Designing a minibinder against UPF0102 protein H8K20_05310

An arginine stood out from a helix on the target, its long, positively charged side chain flanked by hydrophobic and aromatic neighbors. That helix and a nearby strand formed most of the site on our target, the Oscillospiraceae UPF0102 protein H8K20_05310. All structures and binding effects here were computed, and none was tested by experiment.

Target sequence: MKPMSGILGEVYAARFLRDRGYSLRAANFGCRFGELDIVASPSEQDDLLAVVEVKARLEGSMLRPIEAVTAQKVERIKLATRVYLQAAGLKDVQLRFDVIEVWLNEQFEVTRVEHLPNAYT

Starting 88-residue minibinder: MEIKELVEEIFKKIEEAVRRVAKEKGLENAEEIIEEMKKEIREAEEAYLKGKKYENPLYLLIGLYLPGAPPEIVKELYEFIKKLNKGQ

The predicted pose of the binder on its target:
């Protein structure tokens, strides 16, 4: 079971992207290698896929905002992305790996969102 | 399950969950919450039916979060939608 903060973070990150003109292509795409939280394309850029990892944080957390996606997680995301591209029949697309950080207060209200395009390669 | 049937099941769940939690917590805006959630879900459904860029119905998740809605409703609906999608 995903914790409440993780669920709310994913939901809000998807809305955040849609509100900024992104076309959402998939959410919670899973395969044997891992999961992709959100796959989206920026407005007017259908040949660019942003593969977005969502990190939800409760205020008062000791975790730093710049805590990177681990090397192991990066490899699983890349493998899952290849599966996604094949399943979606997509060719000749640019990939961008993003992070969205969503900060929640004690009442699980969103207080801050940071979108980090090209957060890792 | 077709997207139209999925949306109808989600609407029924929204009504039940929001009214139940509103009664439990004394919330006076249950019907406003229900209508805003349905509106967001309908917009996502229309985008899905127009085609094109949405490859699975889990994008309907964008309709679940409203400022001021109890977060347990959002969690319950999230899990409900994921369960329905796995049943396809």

The arginine was the target's Arg15, and the binder approached it and its surroundings with three helices and their connecting loops. Each candidate carried mutations in the binder and was compared with the current lead, initially the starting design.

1. N56T, in a loop, and E79G, in helix 4, brought a large predicted loss. Asn56 had grazed the target's strand at Arg25 to Ala27, and Glu79 its Met1 and Ile7. The candidate could not be placed reliably, so the cause was unclear, although glycine tends to weaken helices.

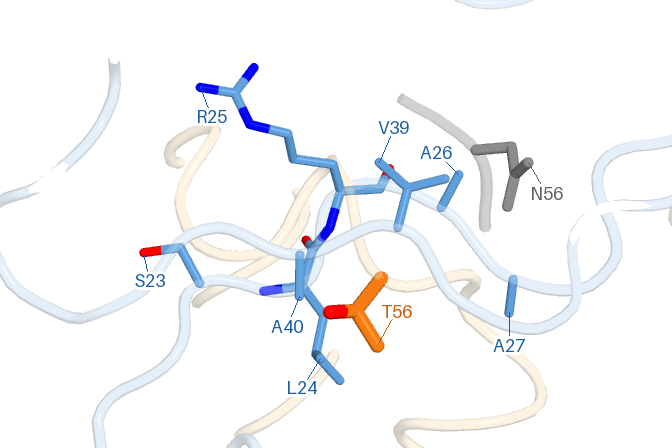
N56T overlaid on the earlier pose near target Arg25, Ala26 and Ala27, with the old side chain gray, the new one orange and target residues blue. Only one of the repeated predictions is pictured each time, with dashes for its possible hydrogen bonds; the text counts only contacts that most of the models share.

2. With the loop mutation E55K and I62Y in helix 3, computed binding went down. Glu55 had formed a salt bridge with the target's Arg25, while Ile62 lay against its Ala14, Arg15, Arg18 and Leu24. One mutation reversed a charge and the other added bulk, but the resulting pose was too uncertain to interpret.

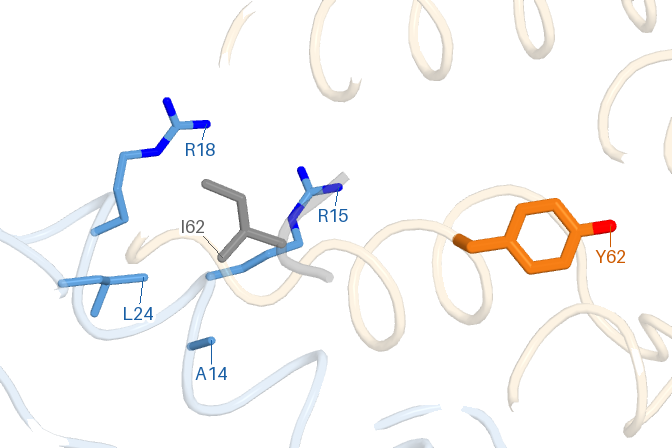
I62Y overlaid on the earlier pose beside target Ala14, Arg15, Arg18 and Leu24.

3. E40N in helix 2 and L64Q in helix 3 were predicted to diminish binding. The pair removed Glu40's charge, which had engaged target Arg15 and Arg18, and put a polar group where Leu64 had brushed target Val11. No dependable pose emerged.

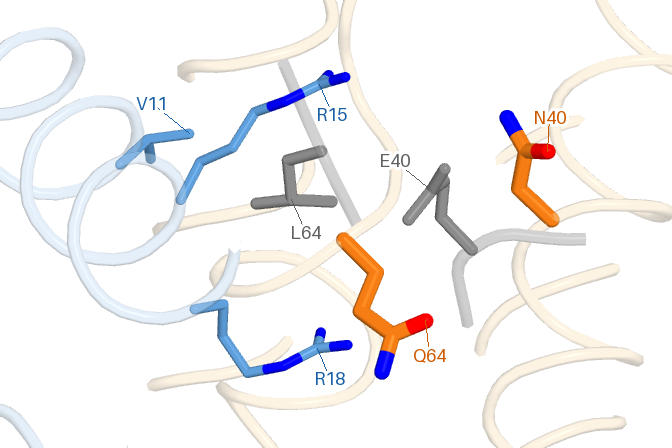
E40N and L64Q with target Val11, Arg15 and Arg18.

4. Combining E55K, L61I and I62Y gave a candidate inferior by the score. In helix 3, Leu61 had lightly touched target Val11 and Asn28. The binder now adopted a different pose, in which none of the three new residues kept a steady contact, and the salt bridge to target Arg25 was gone.

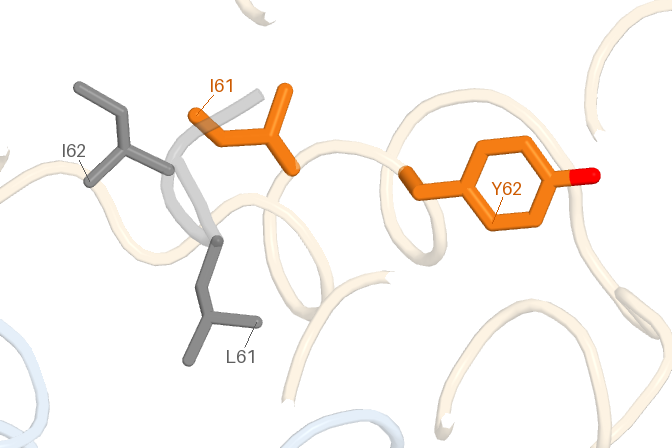
I62Y and L61I with the old binder overlaid on the new pose, and no target residue close enough to draw.

5. L64N and, in helix 4, Y78L were predicted to destabilize the complex greatly. Tyr78 had rested on the target's Ile7 and Val11 while hydrogen bonding to its Glu10 and Asn28. Leucine could not supply those bonds, and Asn64 was a polar substitute near Val11. Either might explain the lack of a reliable pose.

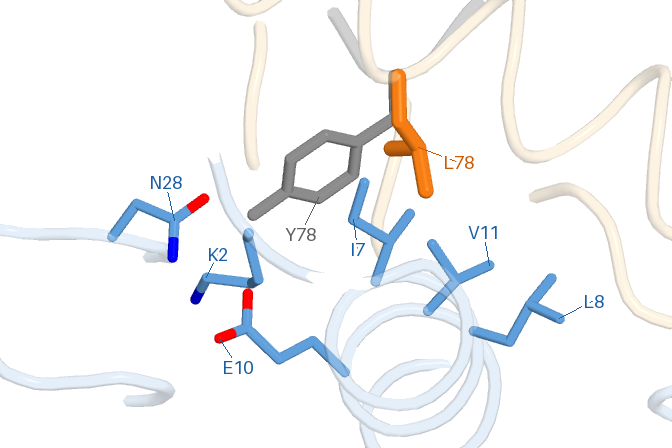
Y78L overlaid on the earlier pose near target Ile7, Glu10, Val11 and Asn28.

6. Two helix 4 mutations, E72K and E79D, produced a predicted loss. Lys72 skimmed target Met4 just as glutamate had, while the shorter Asp79 lost faint contacts with target Met1 and Ile7. Elsewhere, binder Ile62 slipped off target Ala14, suggesting a subtly altered fit.

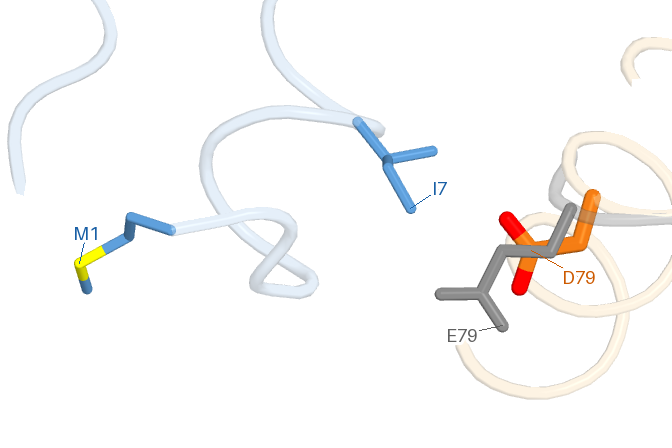
E79D beside target Met1 and Ile7.

7. Computed binding went down sharply with E40L and E79Q. Both removed negative charges, one paired with target Arg15 and Arg18, the other at the fringe near target Ile7. With the binder's placement uncertain, their effects could not be separated.

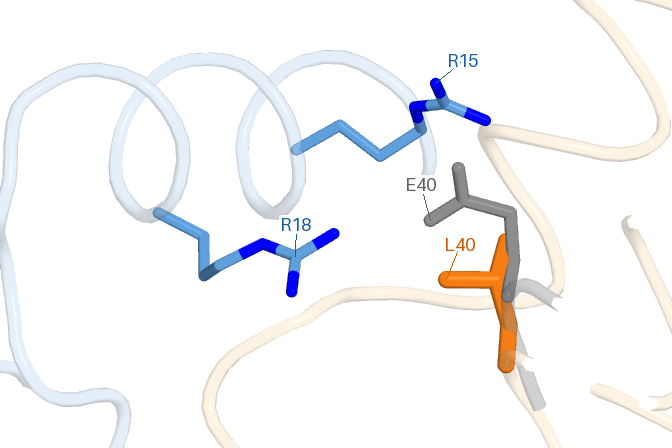
E40L overlaid on the earlier pose near target Arg15 and Arg18.

8. L61I, I62Y and the loop mutation Y65A were predicted to boost binding, and this candidate became the current lead. Ile61 settled against target Glu10 and Val11, and Tyr62 covered the same patch as isoleucine had. Ala65 gave up target Val110 but reached Val11, keeping Tyr12 and a backbone hydrogen bond to Arg15. Binder Val74 also met Val11. Perhaps shrinking residue 65 made room for Tyr62, although candidate 4, which shared the helix 3 mutations, had also differed by carrying E55K.

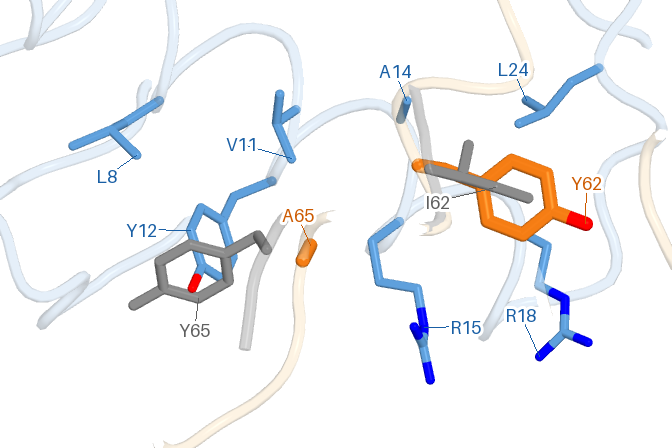
I62Y and Y65A among target Val11, Tyr12, Ala14, Arg15, Arg18 and Leu24.

9. M37F in helix 2 and L58A in helix 3 yielded a predicted gain, and both were carried forward. Residue 37 had no steady target contact in either form. Ala58 kept target Ala27 but released Asn28, which binder Lys82 now touched. A smaller side chain may have let the binder sit closer to the strand, though Phe37 could have contributed through the fold.

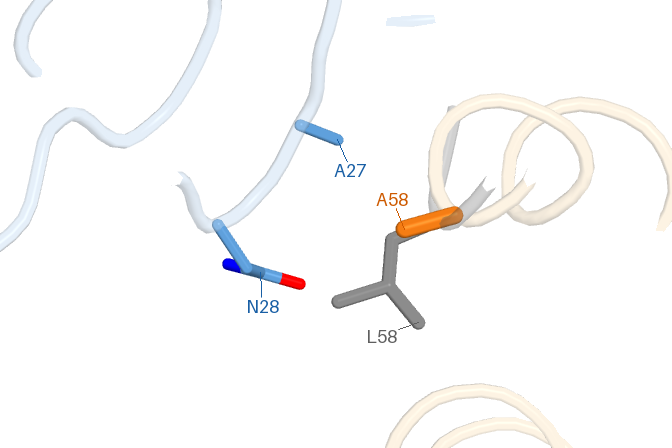
L58A beside target Ala27 and Asn28.

10. N56D, E72P and K82E were predicted to diminish binding severely. In the current lead, Asn56 hydrogen bonded to the backbone of target Ala27, and Lys82, in helix 4, paired with target Glu35. The pose became uncertain, with several plausible causes: aspartate lacks asparagine's side-chain donor, Glu82 could repel Glu35, and proline might distort helix 4.

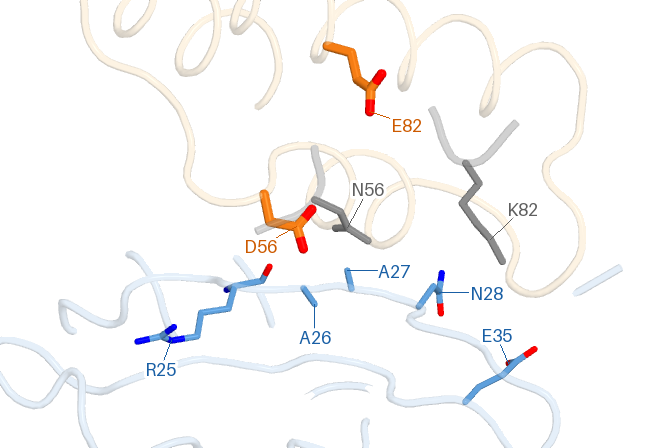
N56D and K82E with target Arg25, Ala26, Ala27, Asn28 and Glu35.

11. A large predicted loss followed L64W, P71S and Y78F. Leu64 had by now nestled against target Val11, and Pro71, in helix 4, against target Met4 and Phe108. The candidate added bulk at the first spot, polarity at the second, and removed the Tyr78 hydroxyl that bonded to target Glu10 and Asn28. No trustworthy pose was available to apportion the blame.

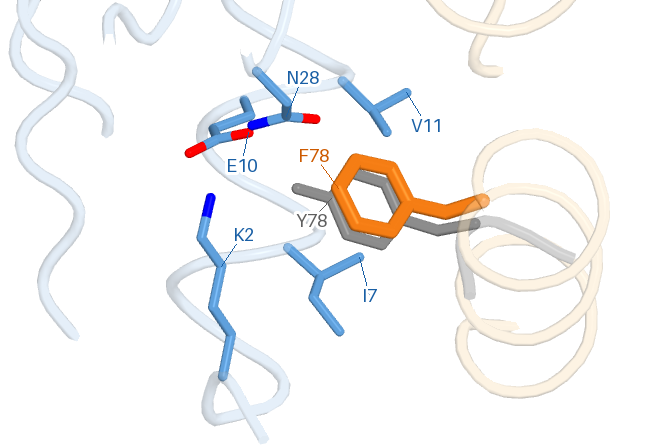
Y78F near target Ile7, Glu10, Val11 and Asn28.

12. Y62F with P71I was far inferior by the score. Both new residues kept their predecessors' packing partners, and binder Ala65 regained a backbone hydrogen bond to target Arg15. However, Phe62 lacked the hydrogen bond that Tyr62 now made to target Arg18. That hydroxyl may have mattered, as may the rigidity of Pro71.

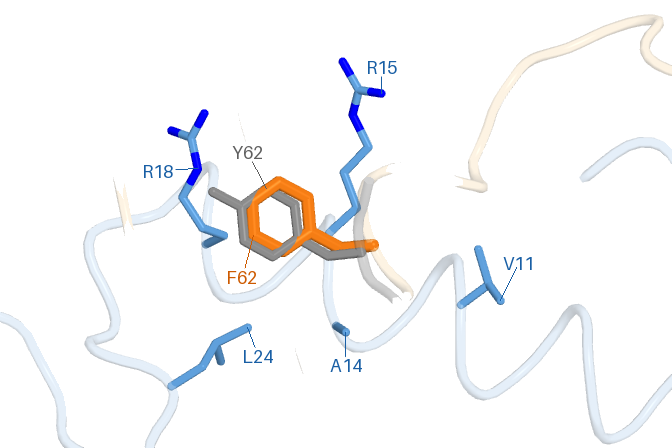
Y62F among target Val11, Ala14, Arg15, Arg18 and Leu24.

13. With Y62Q, P71F and Y78I, computed binding went down steeply, and the binder's position was left in doubt. Aromatic rings were removed from beside target Arg18 and Ile7, and a bulky one replaced the compact proline near target Met4. Any of these could have spoiled the fit.

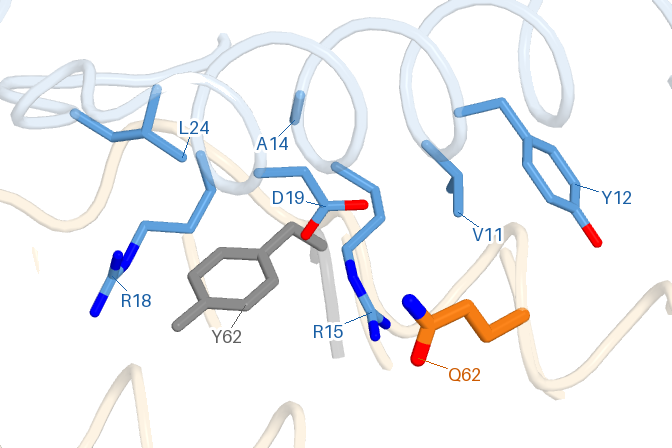
Y62Q overlaid on the earlier pose near target Ala14, Arg15, Arg18 and Leu24.

14. E55L, Y59F and A65Y were predicted to destabilize the complex. Leu55 traded a faint contact with target Arg25 for Phe29, Tyr84 and Ala87. In helix 3, Phe59 left target Leu24 and only grazed Ala27. Tyr65 kept target Tyr12 but lost Val11 and Arg15, and binder Ile61 lost target Glu10. The new hydrophobic contacts apparently did not compensate for a looser central fit.

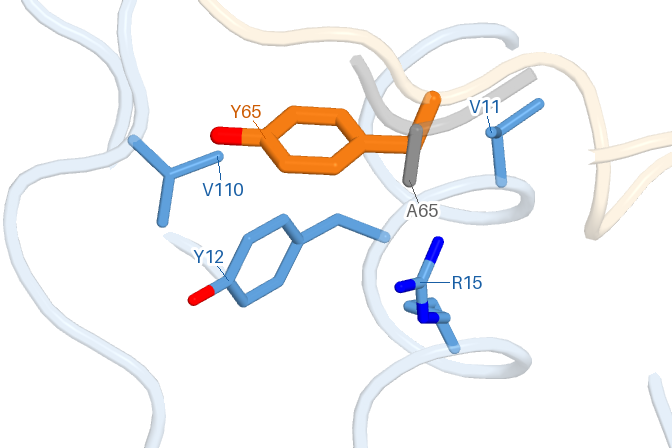
A65Y near target Val11, Tyr12, Arg15 and Val110.

15. E40I and E72R led to a large predicted loss. Ile40 gave up the salt bridge to target Arg15, Arg72 remained marginal at target Met4, and binder Ile61 again lost target Glu10. These few changes did not clearly account for so large a drop.

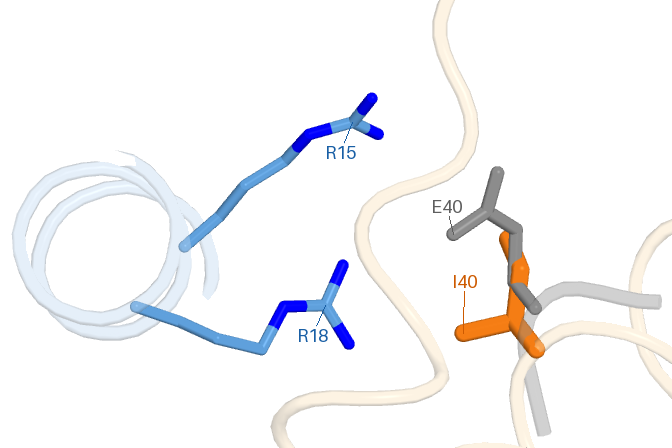
E40I near target Arg15 and Arg18.

16. E40N and E55K together gave a predicted gain and became part of the current lead. Asn40 also gave up the salt bridge to target Arg15, so that pairing was dispensable here. Lys55 lay more firmly against target Arg25 than glutamate had, despite the like charges, while binder Ala65 lost target Val11. The contacts offered no clear explanation. Both mutations had appeared in unsuccessful candidates, so their effects probably depended on the surrounding sequence.

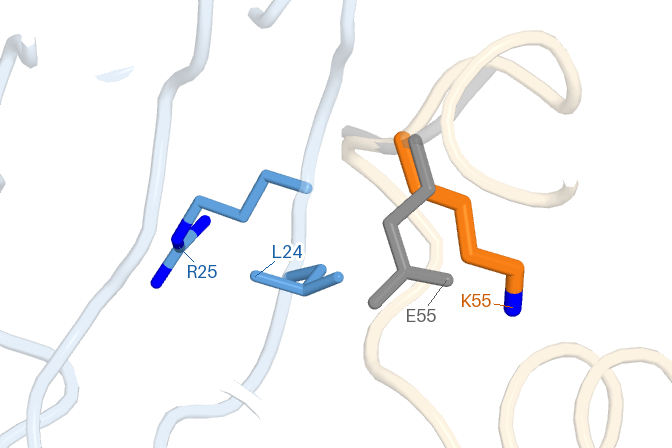
E55K beside target Leu24 and Arg25.

17. A58Y, the loop mutation L66F, and K82V were predicted to diminish binding greatly. Tyr58 added a hydrogen bond to target Asn28, and Phe66 retained a backbone bond to target Tyr12. Val82, however, lost the salt bridge to target Glu35. Binder Asn56 also lost its hold on target Arg25 and Ala26, and binder Tyr54 left target Ala88. The bulky Tyr58 may have pushed that loop away.

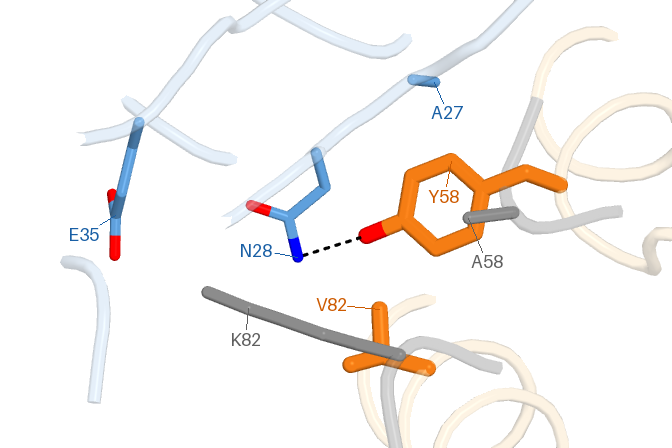
K82V and A58Y with target Ala27, Asn28 and Glu35.

The best design was candidate 16, carrying M37F, E40N, E55K, L58A, L61I, I62Y and Y65A. It showed a large predicted gain over the start, with a confidently modeled interface.

Final sequence: MEIKELVEEIFKKIEEAVRRVAKEKGLENAEEIIEEFKKNIREAEEAYLKGKKYKNPAYLIYGLALPGAPPEIVKELYEFIKKLNKGQ

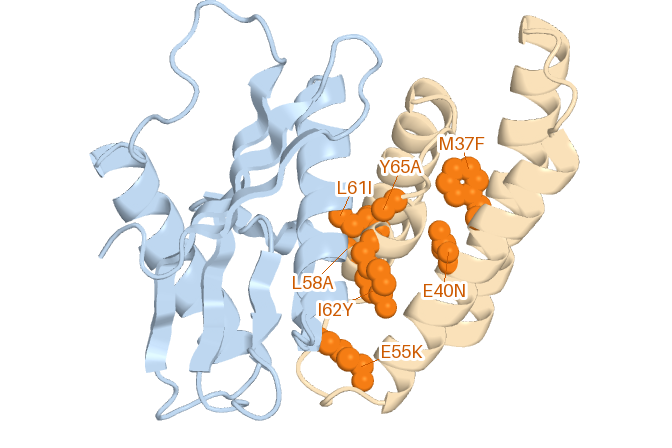
The final complex, with the target pale blue, the binder pale orange and side chains that differ from the start as orange spheres.

What did this target want? Since mutations always came in groups, the lessons remained inferences. Along the target's helix, the predictions favored hydrophobic Ile61 and Leu64 against Val11, with a small Ala65 near Tyr12 and Arg15. They favored tyrosines that both packed and hydrogen bonded: Tyr62 at target Arg18, and Tyr78 at target Glu10 and Asn28. Compact Pro71 covered target Met4 and Phe108.

Along the target's strand, the predictions favored Asn56 bonding to the backbone, a small Ala58 at target Ala27, Tyr59 against target Leu24, and a positive Lys82 near target Glu35. Binder Glu43 supplied the salt bridge to Arg15, and position 40 tolerated a neutral, polar residue.

The predictions disfavored candidates that replaced those tyrosines, Asn56, Leu64, Pro71 or Lys82, put a hydrophobic residue at 40, or restored bulk at 58 or 65.